Side-chain requirements of a minibinder against an ester cyclase

The site considered here, on an ester cyclase from the Terrabacteria group, is built largely from loops. It mixes nonpolar side chains with exposed backbone and a few carboxylates, so a binder faces the problem of covering greasy surface without stranding polar groups away from water.

Target sequence: MAQASDQGRGTVDHAATMRNTYELINAGDIDGFGDLLAADFVEHQGGPGYPPTKEGTLDFFRDLAGAFPDWHMAVQDLIAGSDKTVARVRVTGTQRGEFIGIPPTGGSADVELIDIMRFDSAGLVCEHWGVADMLRLMQQLGVMPAAAPA

Starting binder, 69 residues in three helices: MPEFEELERLLSELDEDESREVRDLLIAALAPYVAAKRAGRPKAEQRRLFRKGYYAAIRLARRIIRAKQ

All structures and binding effects described here are computed, and none is measured. Each design makes one substitution in the working design, meaning the best binder so far, and is compared with it.

1. The first design carries A31->L, at a helix 2 alanine that rests against target P48. Introducing it is predicted to decrease affinity sharply. The variant cannot be placed reliably on the target, so its contacts are unknown, but leucine may need more room than this loop allows.

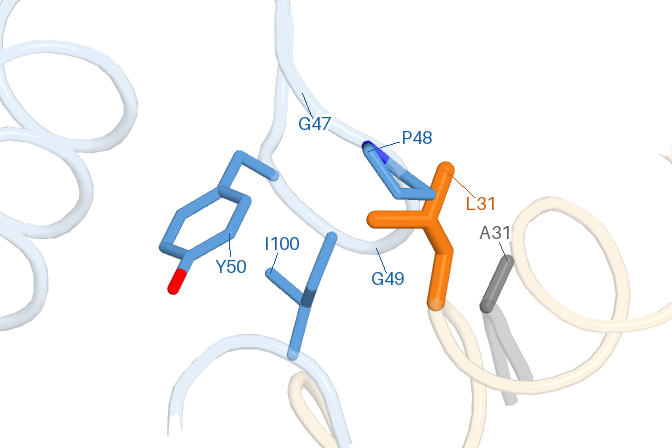
A31->L laid onto the earlier pose near target P48, G49 and Y50, with the old side chain gray, the new one orange and target residues blue. Here and below, any dashes link polar atoms that lie close in one sampled model; the description keeps to bonds found in a majority of the models.

2. S19->I replaces a helix 2 serine that touches target M144. Once it is made, the modelled interaction is severely undermined. No dependable binding arrangement emerges, possibly because the larger side chain does not fit where serine sits.

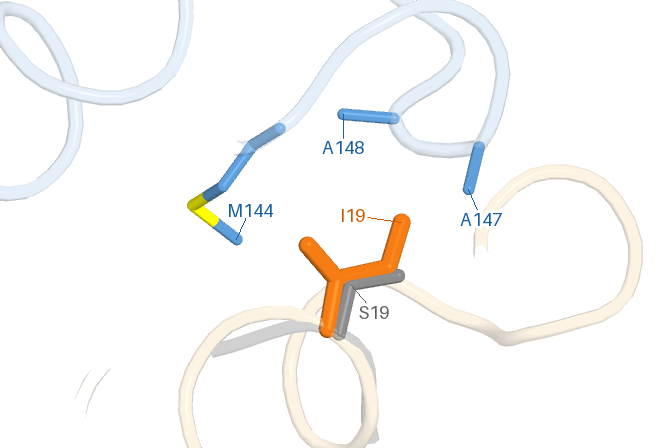
S19->I laid onto the earlier pose, with target M144, A147 and A148.

3. In helix 1, F4->M exchanges a ring that lies against target P103 and T105. As far as predicted binding goes, this is highly detrimental. The binder's placement becomes uncertain. Aromatic rings stack well on proline, and flexible methionine probably reproduces that flat surface poorly.

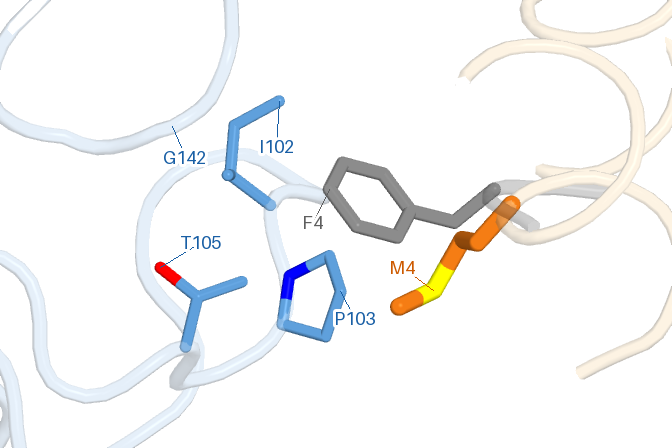
F4->M laid onto the earlier pose, with target I102, P103 and T105.

4. R23->L alters a helix 2 arginine in contact with target V143 and M144. In modelled binding, the variant is greatly improved, and it becomes the working design. L23 lies against target M138 and M144, suggesting that these methionines prefer a hydrocarbon neighbour to a charged one. Elsewhere, binder F4 trades target T105 for V143, and binder R38 gains a hydrogen bond to the backbone of target G49. Binder L11 and I27 lose contact with target P145 and M138, respectively.

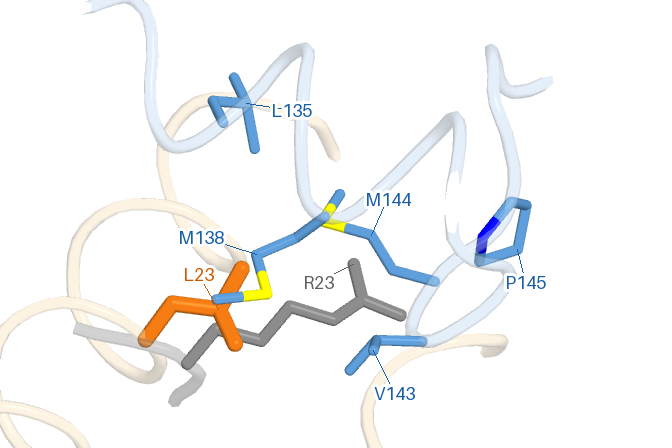
R23->L among target L135, M138, V143 and M144.

5. V34->I adds one carbon to a helix 2 valine nestled among target P48, G49, Y50 and I100. The variant's affinity is estimated to be far lower than that of the working design. The binder shifts, leaving I34 without a steady partner and separating binder L23 from target M144 and binder Y33 from target G101. The likely explanation is that valine already fills the available space.

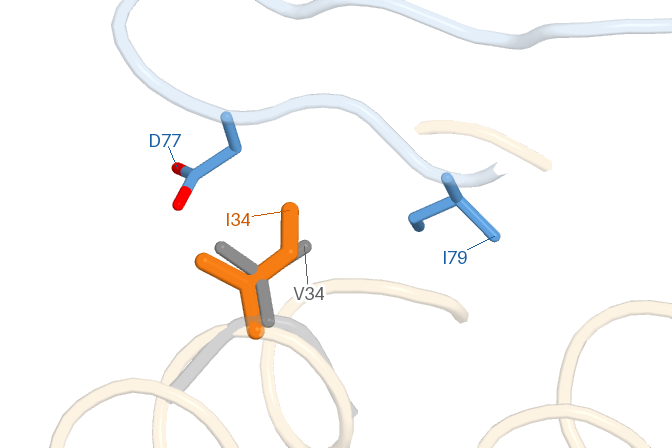
V34->I with the old binder laid onto the new pose, near target D77 and I79.

6. A31->G removes the methyl group that meets target P48. The model expects binding to hold at about the same level, and the working design keeps alanine. Glycine only grazes target P48 and G49. The methyl thus seems to contribute little, which supports excess bulk as the cause of the leucine result.

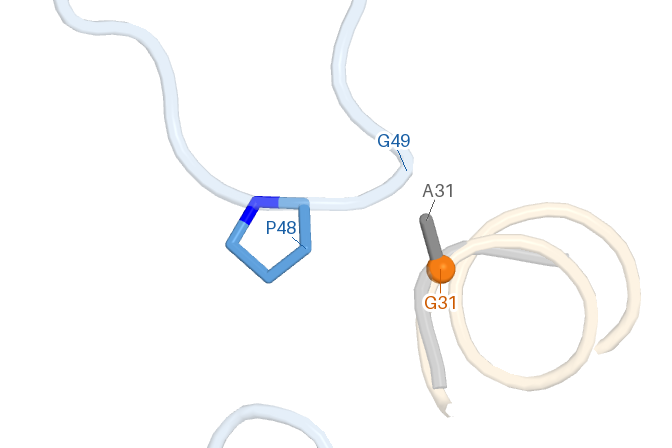
A31->G beside target P48 and G49.

7. I27->N changes another helix 2 residue that leans on target P48. Introducing it greatly decreases predicted affinity. The resulting complex is too uncertain for contacts to be assigned, although an amide is plausibly a poor replacement for hydrocarbon beside a proline ring.

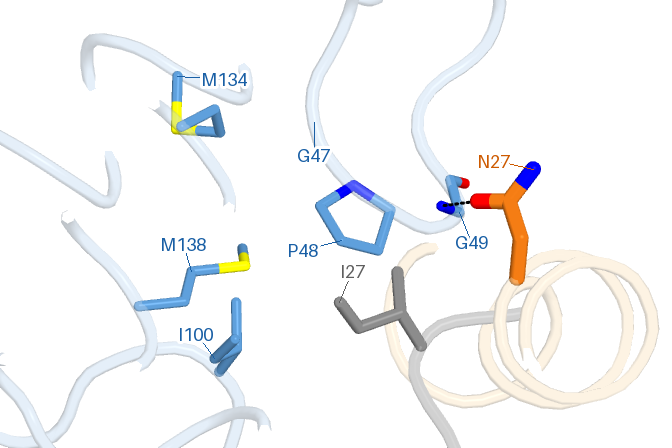
I27->N with target P48, I100, M134 and M138.

8. L23->A shortens the leucine that reaches target M138 and M144. With this substitution, the computed interaction is weakened. A23 retains M144 but loses M138, and new contacts from binder L11 to target P145 and from binder F50 to target G101 do not compensate. Leucine therefore appears to offer useful nonpolar reach as well as the absence of charge.

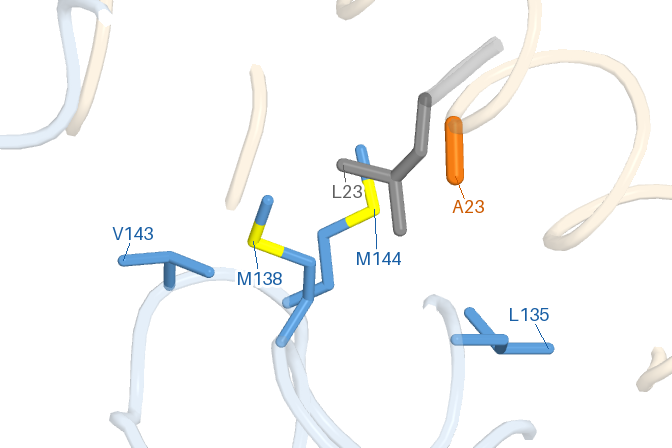
L23->A with target L135, M138, V143 and M144.

9. S19->W puts an indole in place of the serine next to target M144. For predicted binding, this is strongly detrimental. W19 touches target L135, Q139 and M144, so the contacts alone do not explain the loss. Taken with the isoleucine variant, the result suggests that bulk is poorly accommodated here even when it finds partners.

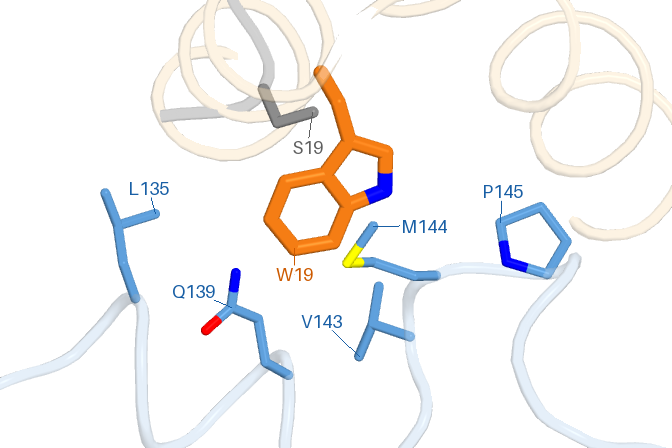
S19->W with target L135, Q139 and M144.

10. E8->Q neutralises a helix 1 glutamate that only brushes target G142 and V143. Binding-wise, the variant is predicted to be improved, and Q8 joins L23 in the working design. Glutamine forms a hydrogen bond to the backbone of target G142 and settles against V143. Its amide can donate to a backbone carbonyl, which a carboxylate cannot do, and this probably accounts for the gain.

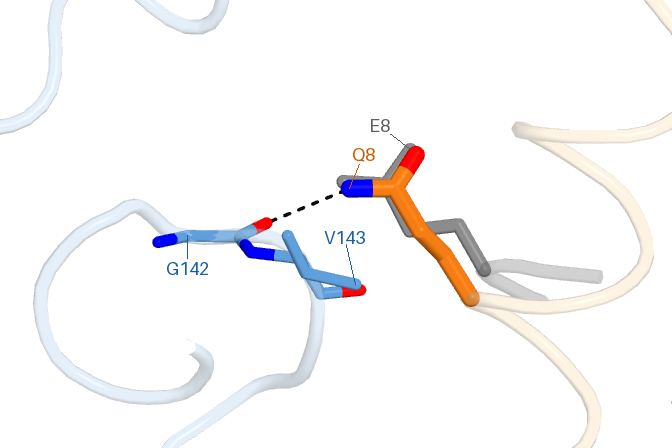
E8->Q beside target G142 and V143.

11. Y33->Q replaces a helix 2 tyrosine that hydrogen-bonds to target E98 and lies across both E98 and G101. Affinity is estimated to be lower than that of the working design. Q33 scarcely meets either residue, although binder R38 gains contact with target D59. Glutamine presumably lacks the reach and flat face that let tyrosine bond to this loop while covering it.

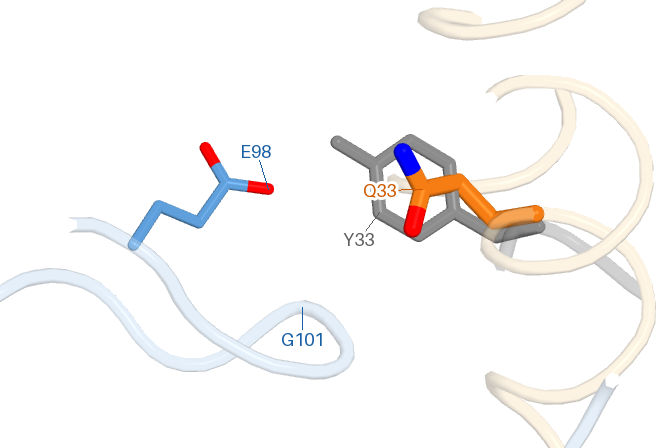
Y33->Q beside target E98 and G101.

12. A31->H installs an imidazole at the alanine adjoining target P48. The model expects binding to fall. H31 contacts target P48 and G49 and even hydrogen-bonds to the G49 backbone. Since glycine is tolerated and leucine is not, the cost of fitting a larger residue probably outweighs the new bond.

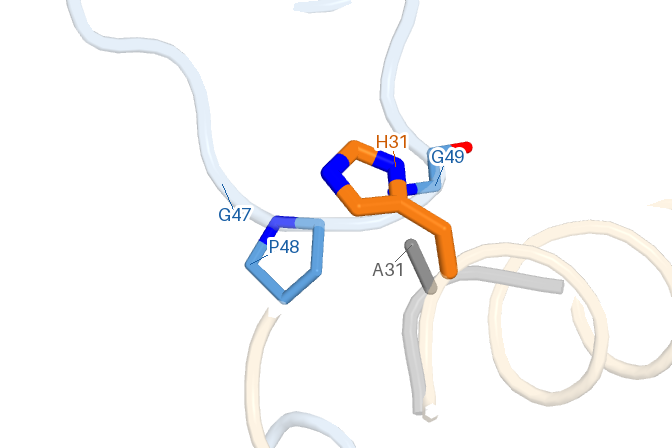
A31->H beside target G47, P48 and G49.

13. L23->N swaps the leucine, which in the current working design touches target M138, for a polar residue of similar shape. Introducing it decreases computed affinity. N23 makes only glancing contact with target V143 and M144, while binder Q8 loses target V143 and binder F4 regains target T105. Alongside arginine and alanine, this points to a need for both size and nonpolar character.

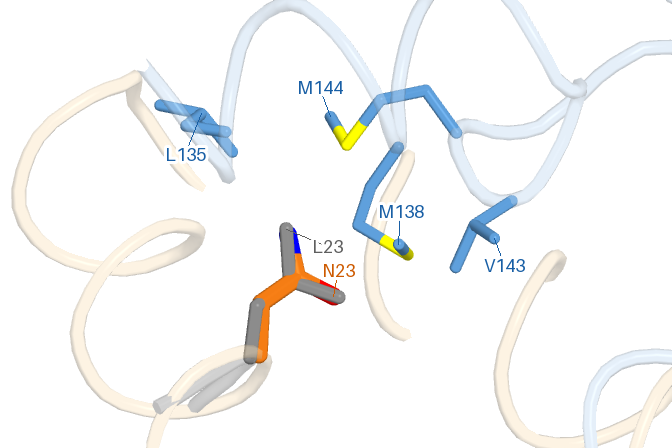
L23->N with target L135, M138, V143 and M144.

14. L11->F enlarges a helix 1 leucine that now sits against target M144. Once it is made, the predicted interaction is strengthened, and F11 is carried forward. The ring spans target V143 and M144, although binder S12 and S19 lose their contacts with target P145 and M144, respectively. Broader cover of this nonpolar stretch seems to be worth that trade.

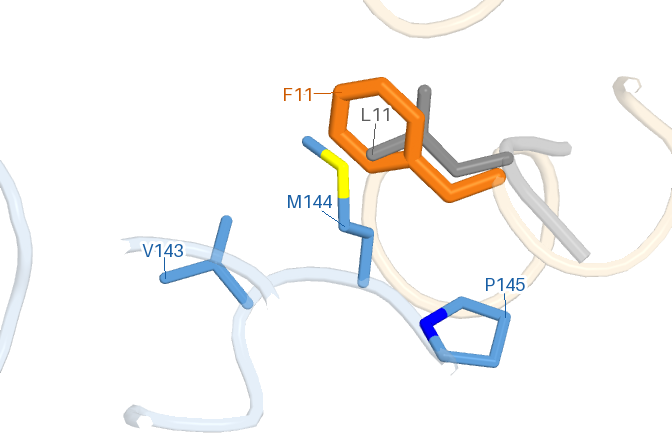
L11->F beside target V143, M144 and P145.

15. E16->N alters a helix 2 glutamate that rests on target L135. As far as modelled binding goes, the substitution is neutral, and it is not retained. N16 keeps that contact and adds a hydrogen bond to target Q139, while binder L23 loses target L135. The changes may cancel, or the new bond may simply replace one made with water.

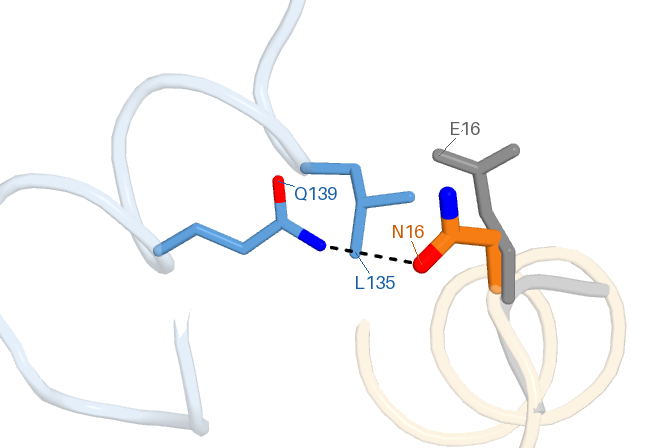
E16->N beside target L135 and Q139.

16. F4->N removes the ring that by now contacts target I102, P103 and V143. The variant's predicted binding is impaired. N4 hardly reaches P103, binder F11 loses target V143, and binder Y54 loses its hydrogen bond to the backbone of target G101. Added contacts from binder I27 and K37 to target I100 and E98, respectively, do not make up the difference. As with methionine, the missing ring is the likely cause, and it may also steady neighbouring contacts.

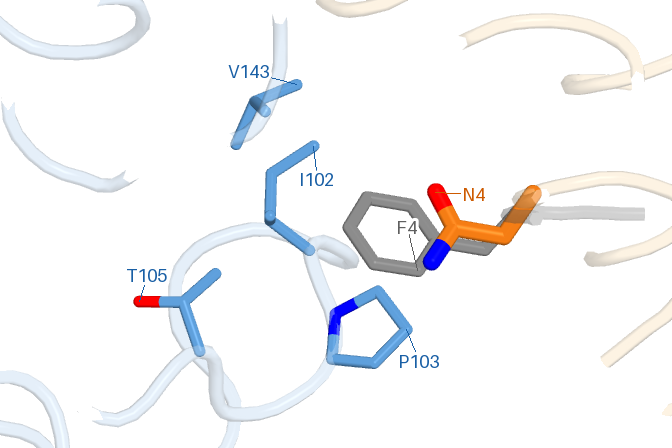
F4->N with target I102, P103, T105 and V143.

17. F11->I substitutes a branched aliphatic residue for the ring covering target V143 and M144. Estimated affinity is lower than that of the working design. I11 touches target M144 and P145 but gives up V143. Leucine also misses V143, which suggests that phenylalanine's advantage lies in its reach and shape more than in hydrophobicity alone.

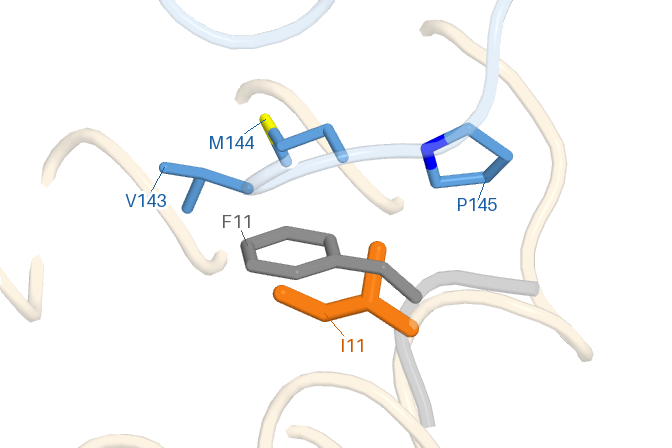
F11->I beside target V143, M144 and P145.

The best design overall is design 14, which carries E8->Q + L11->F + R23->L. It is predicted to bind far better than the starting binder, and its interface is modelled with confidence.

Final sequence: MPEFEELQRLFSELDEDESREVLDLLIAALAPYVAAKRAGRPKAEQRRLFRKGYYAAIRLARRIIRAKQ

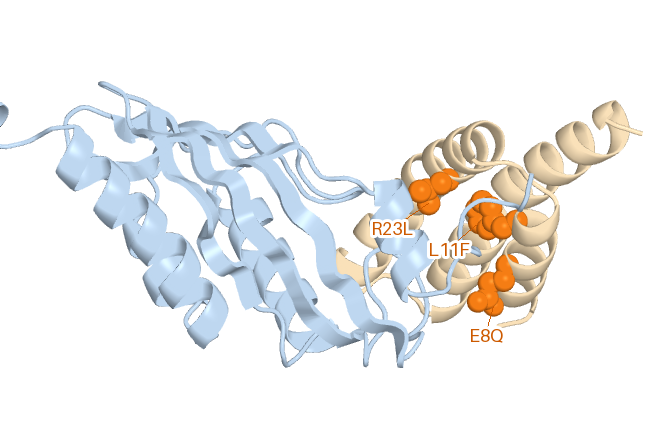
The final complex, with the target pale blue, the binder pale orange and the side chains that differ from the start as orange spheres.

The predictions favor a binder that covers the target's nonpolar stretch from M134 to M144 with well-fitted hydrocarbon. Leucine at binder position 23, which meets target M134, L135, M138 and M144 in the final complex, is preferred to charged, polar or shorter residues. Phenylalanine is favored at binder position 11, over target V143 and M144, and at position 4, against target I102, P103 and V143. Between them, position 8 is best served by a neutral hydrogen-bond donor for the backbone of target G142.

Around target P48, the predictions favor a close fit: nonpolar isoleucine at binder position 27, alanine or glycine at 31, and valine at 34. Tyrosine at binder position 33 suits target E98 and G101. The modelled salt bridges from binder K37 to target E98 and from binder R38 to target D59 are present in both the starting and final complexes, but no substitution tests them. The changes to avoid are added bulk at binder positions 19, 31 and 34, polar residues at 23 and 27, and loss of the rings at 4, 11 and 33. An extra hydrogen bond, as at positions 16 and 31, is not in itself enough to raise predicted affinity.